A tyrosine on a strand, followed by a loop rich in asparagine, marks this site on the target, a LysR family transcriptional regulator from Pasteurellaceae.

The target sequence, which may represent a single domain, is: MITPPSTDFRTLYFFLRVLDTQSFSEVARQENVATSVVSRAIRQLEDQLQQQFFYRNTRAVTPTEAGLLFAEDVRVMMEQFNQAQRKLHERKQEPSGIVRLNAPVVFGRRHIAPHLPALAEKYPQLDVNLMLTDDYIEPHIEPTDIIFRISSLTNSSMHAKIIAKQRHYIVASPAYLAKYGIPKKPVCLEQHRCIIYRNNLGINRWLIKENGQWVQQNVPAVLTTNNGETIYTACKQGLGLAMLPDWSVYEGLRSGELVKVLEHYQTAIHTEQRTIAMLYPDMRHNSLNVRAVLDFFSELFGENGYWAC

The starting minibinder, 67 residues long, is: MRDRKVLLGGNYYNSEPVEATVVDWDPDDDDWLEVRADPDKDGFRIRYYRVRLDRRGRVKDVEPIDR

Structure prediction before any mutation:
């Protein structure tokens, strides 16, 4: 049932902008109105809902818990309205306007960025906004049309277009192996120099499947870092062994700068399979821009990704 | 705040966030919460972190702690 709204979208927009900027005057400046227009709209909203959304007794405008809670729902509403407007635009029968992509930093640089010129040539009216991060990004800050994600298979309300399973290999340079020997069994890793990934959540495990079961291998660290490109580079320069995803190492393997070790063993950092996929919200899967980008990358990557080794 | 869920970030080959549960905090140090999570999502390794939230309730900083 639809009932008459007690407030309008402009007031809700002011609310979100004040929450994001933490300044009534900055929002007023951006919207070319008097500051009193913004503050009065917010006060009226608070009165209508019998809730305080901002504390006003600090140097900065600070949201209340109620303000943060309400903002979550308001963002969803505004995103759905913007999507309805975009659906009307797509009736023009050619991809045009902004398409917002999010991807992991290294995957985006290696496997998305090099193909952007071809995408732009095919769809010259698209305005691609690509945001790269390894952190989880919630859509409430800025709407995202397609999220490239490396994750486990999960129950999700988002549609997914599968690109490839992510595989991990233990790799080394030929020079390292000439100096330190080739490990023949997982236990031999205890006598080697390993380059270990660590972030704020801790270190990655090196898991090797033996006799049908995943076993965590103890590996001595010669370098610990939070950057996969650093691991790849150090490994190519002969510092040690590394466990890295296939899409990251395929060029080094192809050139001979890296070789696989222990390759008859299954290796991983998680017991659950991780999959590379393009995720898009249900409301956006019919967008002309979203479909154009999904089709472009699906054709480009093929069934299992062009990096499959 | 007890039992509140927060999302810890991803990394270079795993963009799936890790759900963590608030288990403690210091009222005199309201910037930091203690949370419990299974960062591997396999049930075998429970770890504790302290986290700091931004104004929107999202994790801004995370550090492992011993419990």
């Amino acid at each position: 049932m639809i009932t008459p709204p007690s407030t309008d979208f402009r007031t809700l927009y002011f609310f979100l902008r004040v929450l994001d900027t933490q300044s009534f005057s900055e929002v007023a400046r951006q919207e070319n109105v008097a500051t009193s227009v913004v503050s009065r709209a917010i006060r009226q909203l608070e009165d209508q809902l019998q809730q305080q959304f901002f504390y006003r007794n600090t140097r900065a405008v600070t949201p209340t818990e109620a303000g943060l809670l309400f903002a979550e729902d308001v963002r969803v509403m505004m995103e759905q309205f913007n999507q309805a407007q975009r659906k009307l635009h797509e009736r023009k029968q050619e991809p045009s306007g902004i398409v917002r992509l999010n991807a992991p930093v290294v995957f985006g640089r290696r496997h998305i960025a090099p193909h952007l010129p071809a995408l732009a040539e095919k769809y010259p009216q698209l305005d691609v906004n690509l945001m790269l991060t390894d952190d989880y990004i919630e859509p409430h800050i800025e709407p995202t049309d397609i999220i490239f994600r490396i994750s486990s298979l999960t129950n999700s309300s988002m549609h997914a277009k599968i690109i490839a399973k992510q595989r991990h290999y233990i790799v080394a340079s030929p020079a390292y192996l000439a100096k330190y020997g080739i490990p023949k069994k997982p236990v031999c890793l205890e006598q080697h120099r390993c380059i270990i990934y660590r972030n704020n959540l801790g270190i990655n495990r090196w898991l090797i499947k033996e006799n049908g079961q995943w076993v965590q291998q103890n590996v001595p660290a010669v370098l610990t870092t939070n950057n996969g490109e650093t691991i790849y580079t150090a490994c190519k320069q002969g510092l040690g062994l590394a466990m890295l995803p296939d899409w990251s190492v395929y060029e080094g393997l192809r050139s001979g700068e890296l070789v696989k070790v222990l390759e008859h063993y299954q290796t991983a950092i998680h017991t659950e399979q991780r999959t590379i996929a393009m995720l898009y919200p249900d409301m956006r899967h019919n967008s002309l821009n979203v479909r154009a980008v999904l089709d472009f990358f699906s054709e480009l990557f093929g069934e299992n990704g062009y990096w499959a080794c | 705040m007890r039992d509140r869920k927060v999302l810890l970030g991803g990394n270079y080959y795993n963009s799936e966030p890790v759900e963590a549960t608030v288990v403690d905090w210091d009222p005199d140090d309201d910037d930091w919460l203690e949370v419990r999570a299974d960062p591997d999502k396999d049930g075998f390794r429970i770890r504790y972190y302290r986290v700091r939230l931004d104004r929107r309730g999202r994790v801004k900083d995370v550090e492992p702690i011993d419990r």

All structures and effects described here come from computational prediction, not from laboratory measurement.

The binder loop from Asn11 to Pro17 meets that tyrosine, Tyr197, and runs alongside target residues 149 to 152. A second binder loop faces Arg205, while two binder strands rest against Leu201. Residues numbered above 100 belong to the target. Every replacement is in the binder and is judged against the reference, the best design so far.

The first design, with tyrosine in place of Glu16, is a poorer predicted binder. Glutamate lies against Ser151 and hydrogen bonds to the side chain and backbone of Ser152. An aromatic ring may be too bulky for this polar edge, but the variant cannot be placed reliably, so its contacts are unknown.

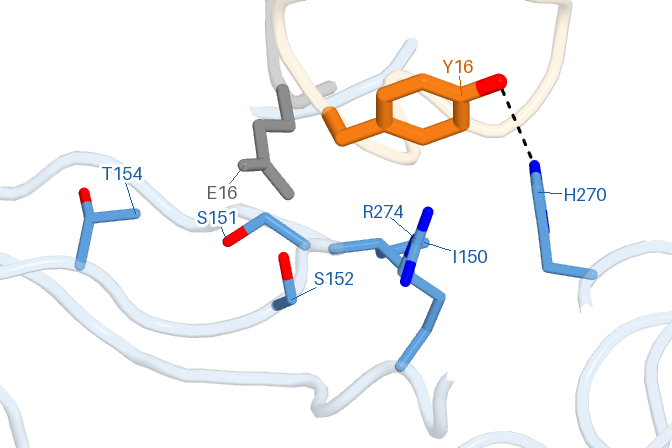
Tyrosine (orange) in place of Glu16 (gray), with target residues including Ser151, Ser152 and Arg274 in blue. Each close-up shows one of several predicted models, with close polar atoms joined by dashes; the description keeps to bonds found in a majority of the models.

Glutamate in place of Tyr12 is predicted to boost binding. The tyrosine reaches Pro245 and Trp247 and hydrogen bonds to Ser248. Glutamate gives these up, stays against Val106 and Tyr197, meets Asn227 and hydrogen bonds to the Gly228 backbone, while the binder's Tyr13 takes over contact with Trp247. A backbone NH is a good partner for a carboxylate, which may offset the nearby negative charge of Asp134. This design becomes the reference.

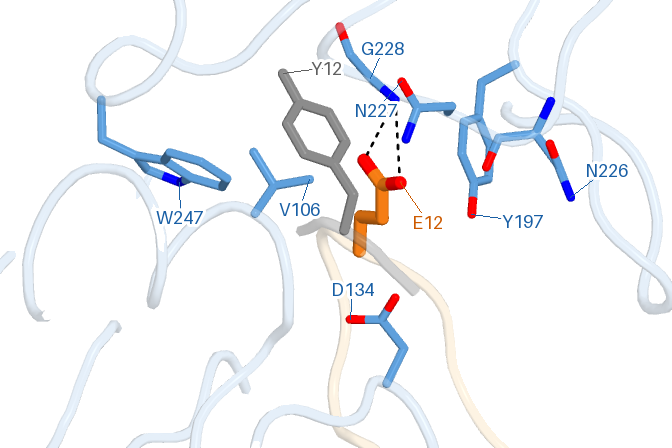
Glutamate in place of Tyr12, shown with the target's Val106, Asp134, Tyr197, Gly228 and Trp247.

Serine in place of Asn11 is predicted to be neutral. The shorter side chain still touches Tyr197 but loses a hydrogen bond to Asn204, and elsewhere the backbone of Lys41 gains one to Thr271. The Asn204 bond appears dispensable, and the reference keeps Asn11.

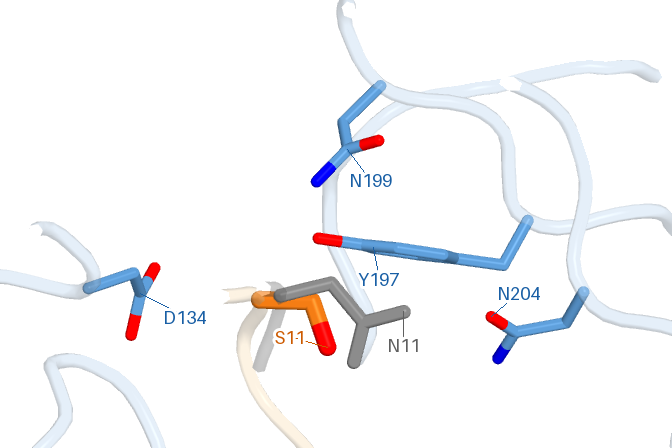
Serine in place of Asn11, near the target's Tyr197 and Asn204.

With alanine in place of Glu16, predicted binding is essentially unchanged. In the reference, glutamate hydrogen bonds to Ser152 and forms a salt bridge with Arg274, whereas alanine only grazes residues 149 to 151. New contacts from Asp40 and Arg45 to Arg205 may compensate, or the lost interactions may contribute little. Glu16 stays.

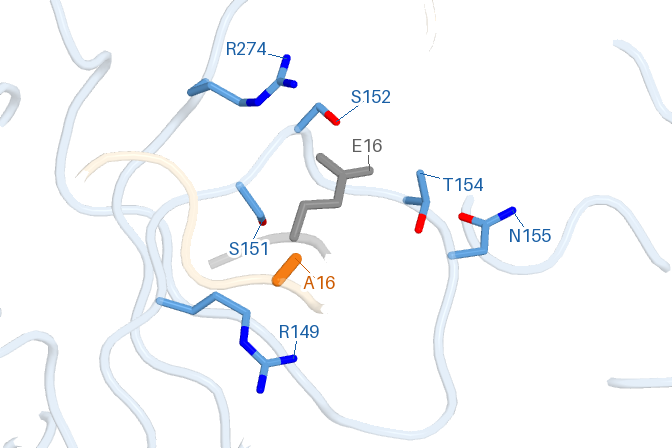
Alanine in place of Glu16, beside the target's Arg149, Ser151, Ser152 and Arg274.

Lysine in place of Glu12 is predicted to be strongly deleterious. The variant has no dependable modelled position on the target. Although lysine might be expected to pair with Asp134, it cannot accept a hydrogen bond from the Gly228 backbone, and its length and charge may fit this spot poorly.

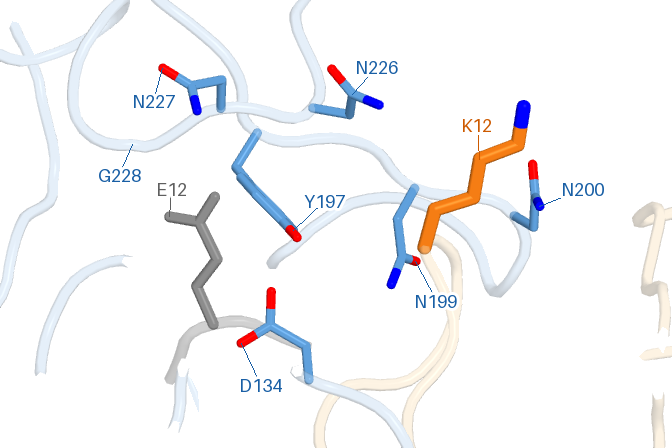
Lysine in place of Glu12, overlaid on the reference pose near the target's Asp134, Tyr197 and Gly228.

The next design combines tryptophan in place of Tyr49 with asparagine in place of Val62, and the predicted effect is negative. Both original strand residues lie against Leu201, and Tyr49 also hydrogen bonds to its backbone. Tryptophan merely brushes Gly202, while asparagine bonds to the Asn200 backbone and leaves Leu201. Uncovering the leucine is a plausible cost, though neither replacement can be blamed alone.

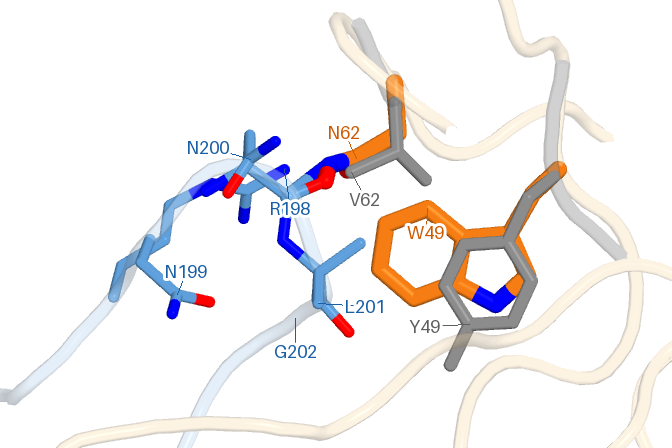
Tryptophan in place of Tyr49 and asparagine in place of Val62, with the old binder overlaid on the new pose beside the target's Asn200, Leu201 and Gly202.

Threonine in place of Asp42 gives a better predicted binder. Aspartate makes only glancing contact with Arg205 and His270, whereas threonine hydrogen bonds to His270 through its backbone. Pro39 also engages Arg205 and Asp40 meets Thr271, although the first loop loses polar links to Asn199, Asn204 and Arg274. The uncharged, branched residue may help the second loop settle against the target. Thr42 is carried forward.

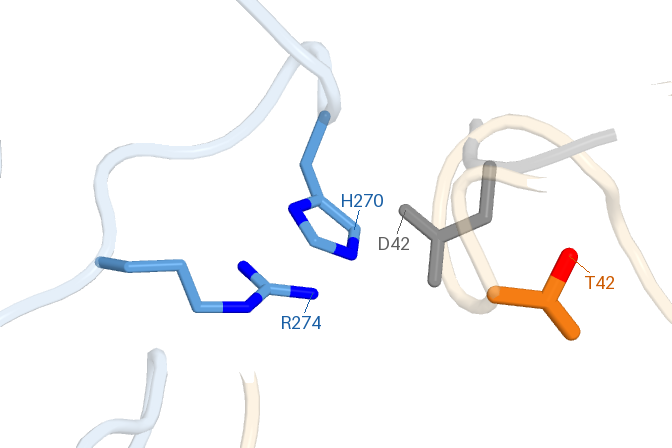
Threonine in place of Asp42, with the target's His270 and Arg274.

Serine in place of Glu16 is predicted to diminish binding greatly. It preserves the contact with Ser151 and the bond to the Ser152 backbone but loses the bond to that residue's side chain, and Asp40 parts from Thr271. These modest changes do not explain so large an effect, especially since alanine is tolerated in the previous reference.

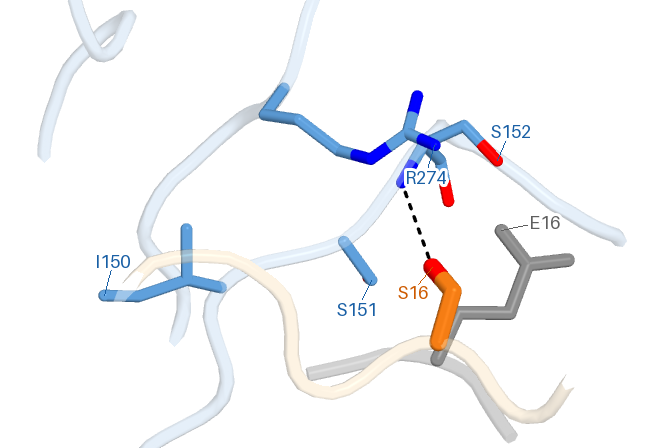
Serine in place of Glu16, with the old binder overlaid on the new pose near the target's Ser151, Ser152 and Arg274.

For valine in place of Arg45 together with asparagine in place of Ile46, the predicted effect is positive. Valine retains the backbone pairing with Ile203 and the contacts with Ile203 and Arg205, while dropping a bond to the Asn204 backbone. Asn46 lightly touches Leu201 and Gly202, where isoleucine has no consistent contact. Removing a positive charge beside Arg205 may help, but the two contributions cannot be separated. Both replacements enter the reference.

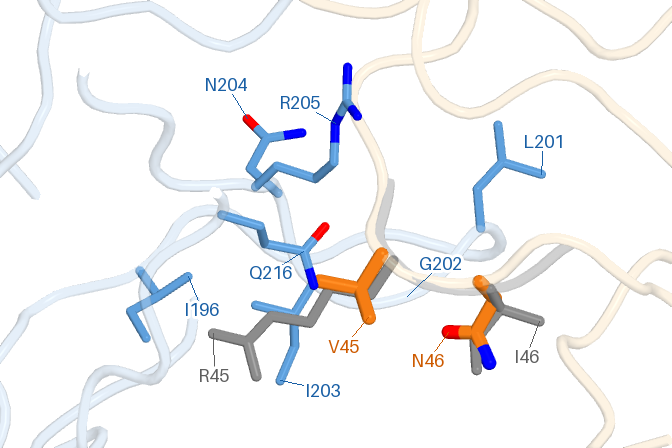
Valine in place of Arg45 and asparagine in place of Ile46, along target residues Leu201 to Arg205.

Methionine in place of Gly9, paired with glutamine in place of Asp40, makes no appreciable predicted difference. Position 9 barely reaches Leu201 in either form. Glutamine exchanges the salt bridge with Arg205 for hydrogen bonds to Arg205 and Thr271, possibly an even trade. Neither replacement is kept.

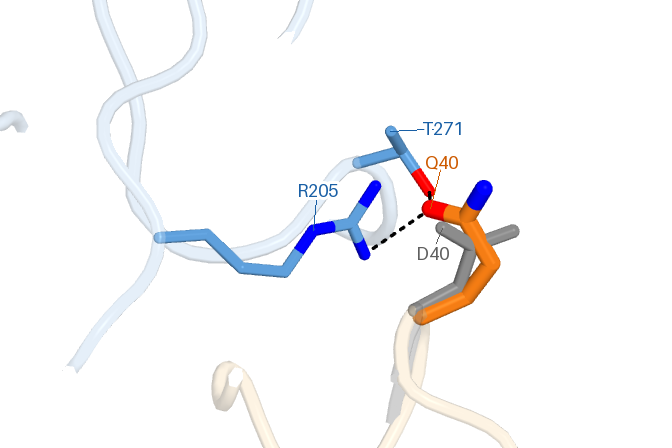
Glutamine in place of Asp40, beside the target's Arg205 and Thr271.

A design with glutamate in place of Asn11 and isoleucine in place of Glu12 is a poorer predicted binder. Position 11 leaves Tyr197 for a salt bridge with Arg274. Isoleucine, whose side chain cannot hydrogen bond, loses Gly228 and holds only Tyr197. Tyr13 also shifts from Gln166 and Tyr197 toward Pro104 and Ile150, suggesting that the pair unseats the loop.

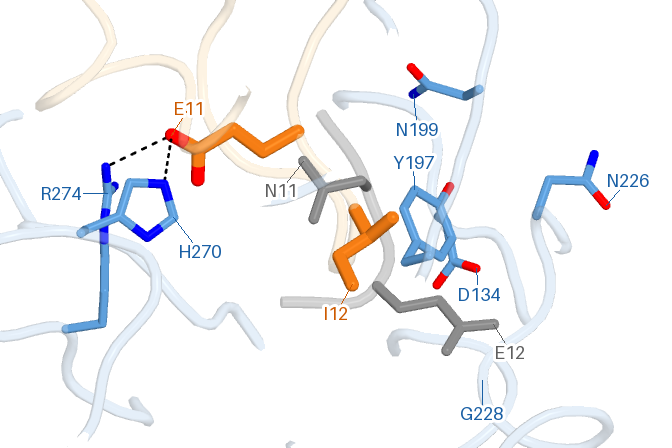
Glutamate in place of Asn11 and isoleucine in place of Glu12, with the target's Tyr197, Gly228 and Arg274.

Phenylalanine in place of Tyr13 with glutamine in place of Val45 is predicted to be neutral. The ring remains against Tyr197 and Pro245, trading Trp247 for Leu244 and Ile269, so the hydroxyl seems unnecessary. Glutamine keeps the contacts of valine and adds a bond to the Asn204 backbone. The reference stands.

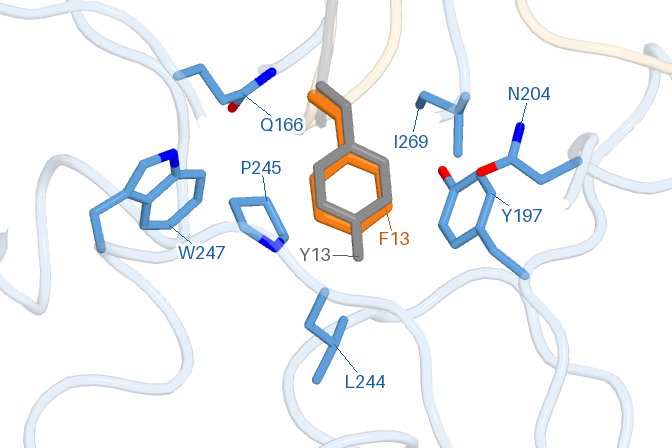
Phenylalanine in place of Tyr13, among the target's Tyr197, Leu244, Pro245, Trp247 and Ile269.

Together, phenylalanine in place of Leu8 and glutamine in place of Glu12 are predicted to diminish binding. Phenylalanine rests on Leu201 as leucine does. Glutamine keeps the Gly228 bond and touches Asp134 without charge repulsion. The contacts offer no clear reason for the decline, and either replacement could be responsible.

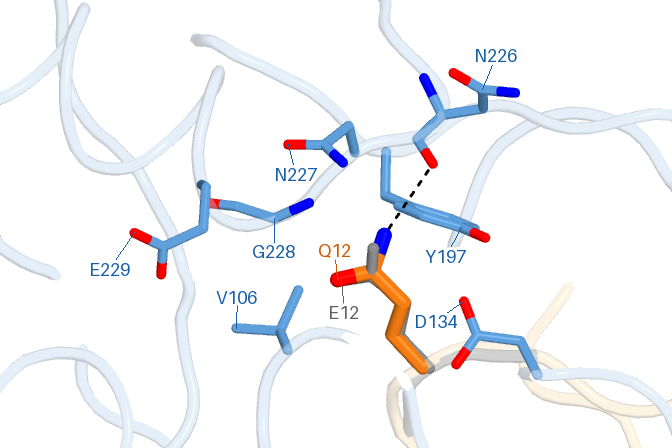
Glutamine in place of Glu12, near the target's Val106, Asp134, Tyr197 and Gly228.

Isoleucine in place of Val45 leaves predicted binding about the same. Both branched side chains lie against Ile203 and Arg205, and the backbone pairing with Ile203 persists. The extra carbon finds no new partner, and valine is retained.

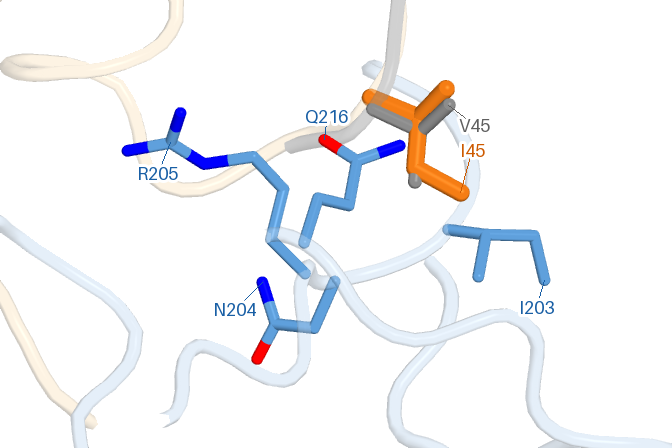
Isoleucine in place of Val45, beside the target's Ile203 and Arg205.

Glutamine in place of Glu12, now with histidine in place of Asp40, is predicted to be deleterious. Glutamine still bonds to Gly228 but loses Val106, and histidine hydrogen bonds to Arg205 where aspartate forms a salt bridge. Since both designs containing Gln12 fall behind, the carboxylate may matter, although neither isolates that replacement.

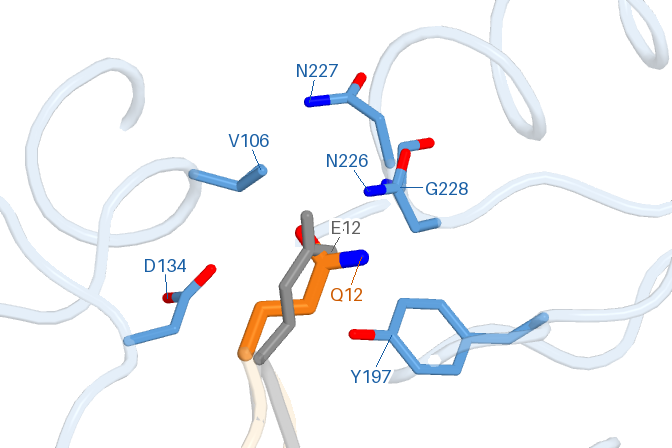
Glutamine in place of Glu12, shown with the target's Val106, Asp134, Asn227 and Gly228.

The best design overall carries Glu12, Thr42, Val45 and Asn46. It is a far better predicted binder than the starting design, and its interface is modelled with confidence.

Its sequence is: MRDRKVLLGGNEYNSEPVEATVVDWDPDDDDWLEVRADPDKTGFVNRYYRVRLDRRGRVKDVEPIDR

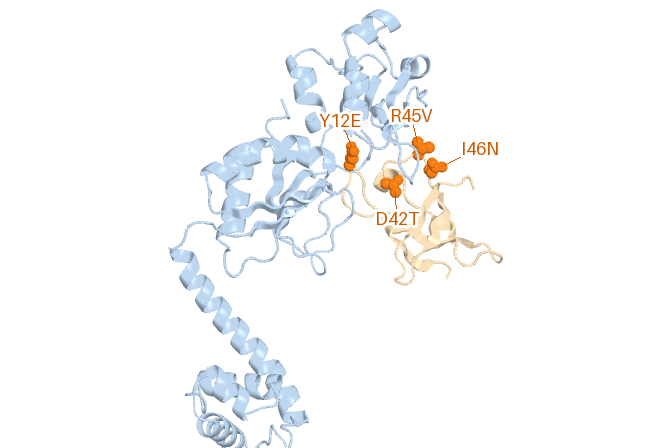
The whole complex, with the target in pale blue, the binder in pale orange and the side chains that differ from the start as orange spheres.

The predictions favor a binder that holds this target with two loops and a patch of strand residues. In the first loop, they prefer glutamate at position 12, within reach of the Gly228 backbone, and accept either tyrosine or phenylalanine at position 13 against Tyr197 and Pro245. Ser15 pairs with the Ile150 backbone. Position 16 follows no simple rule: glutamate serves and alanine is tolerated, but tyrosine and serine are disfavored.

The second loop binds largely through its backbone in the model, with Phe44 lying across Tyr197 and the target loop that follows. Threonine is preferred to aspartate at position 42, position 40 supplies a polar partner for Arg205, and uncharged side chains suit position 45. On the strands, Leu8, Tyr49, Val62 and Pro64 give Leu201 a largely nonpolar cover. The predictions argue against lysine at position 12 and, less conclusively, against other departures from Glu12 and replacements that uncover Leu201.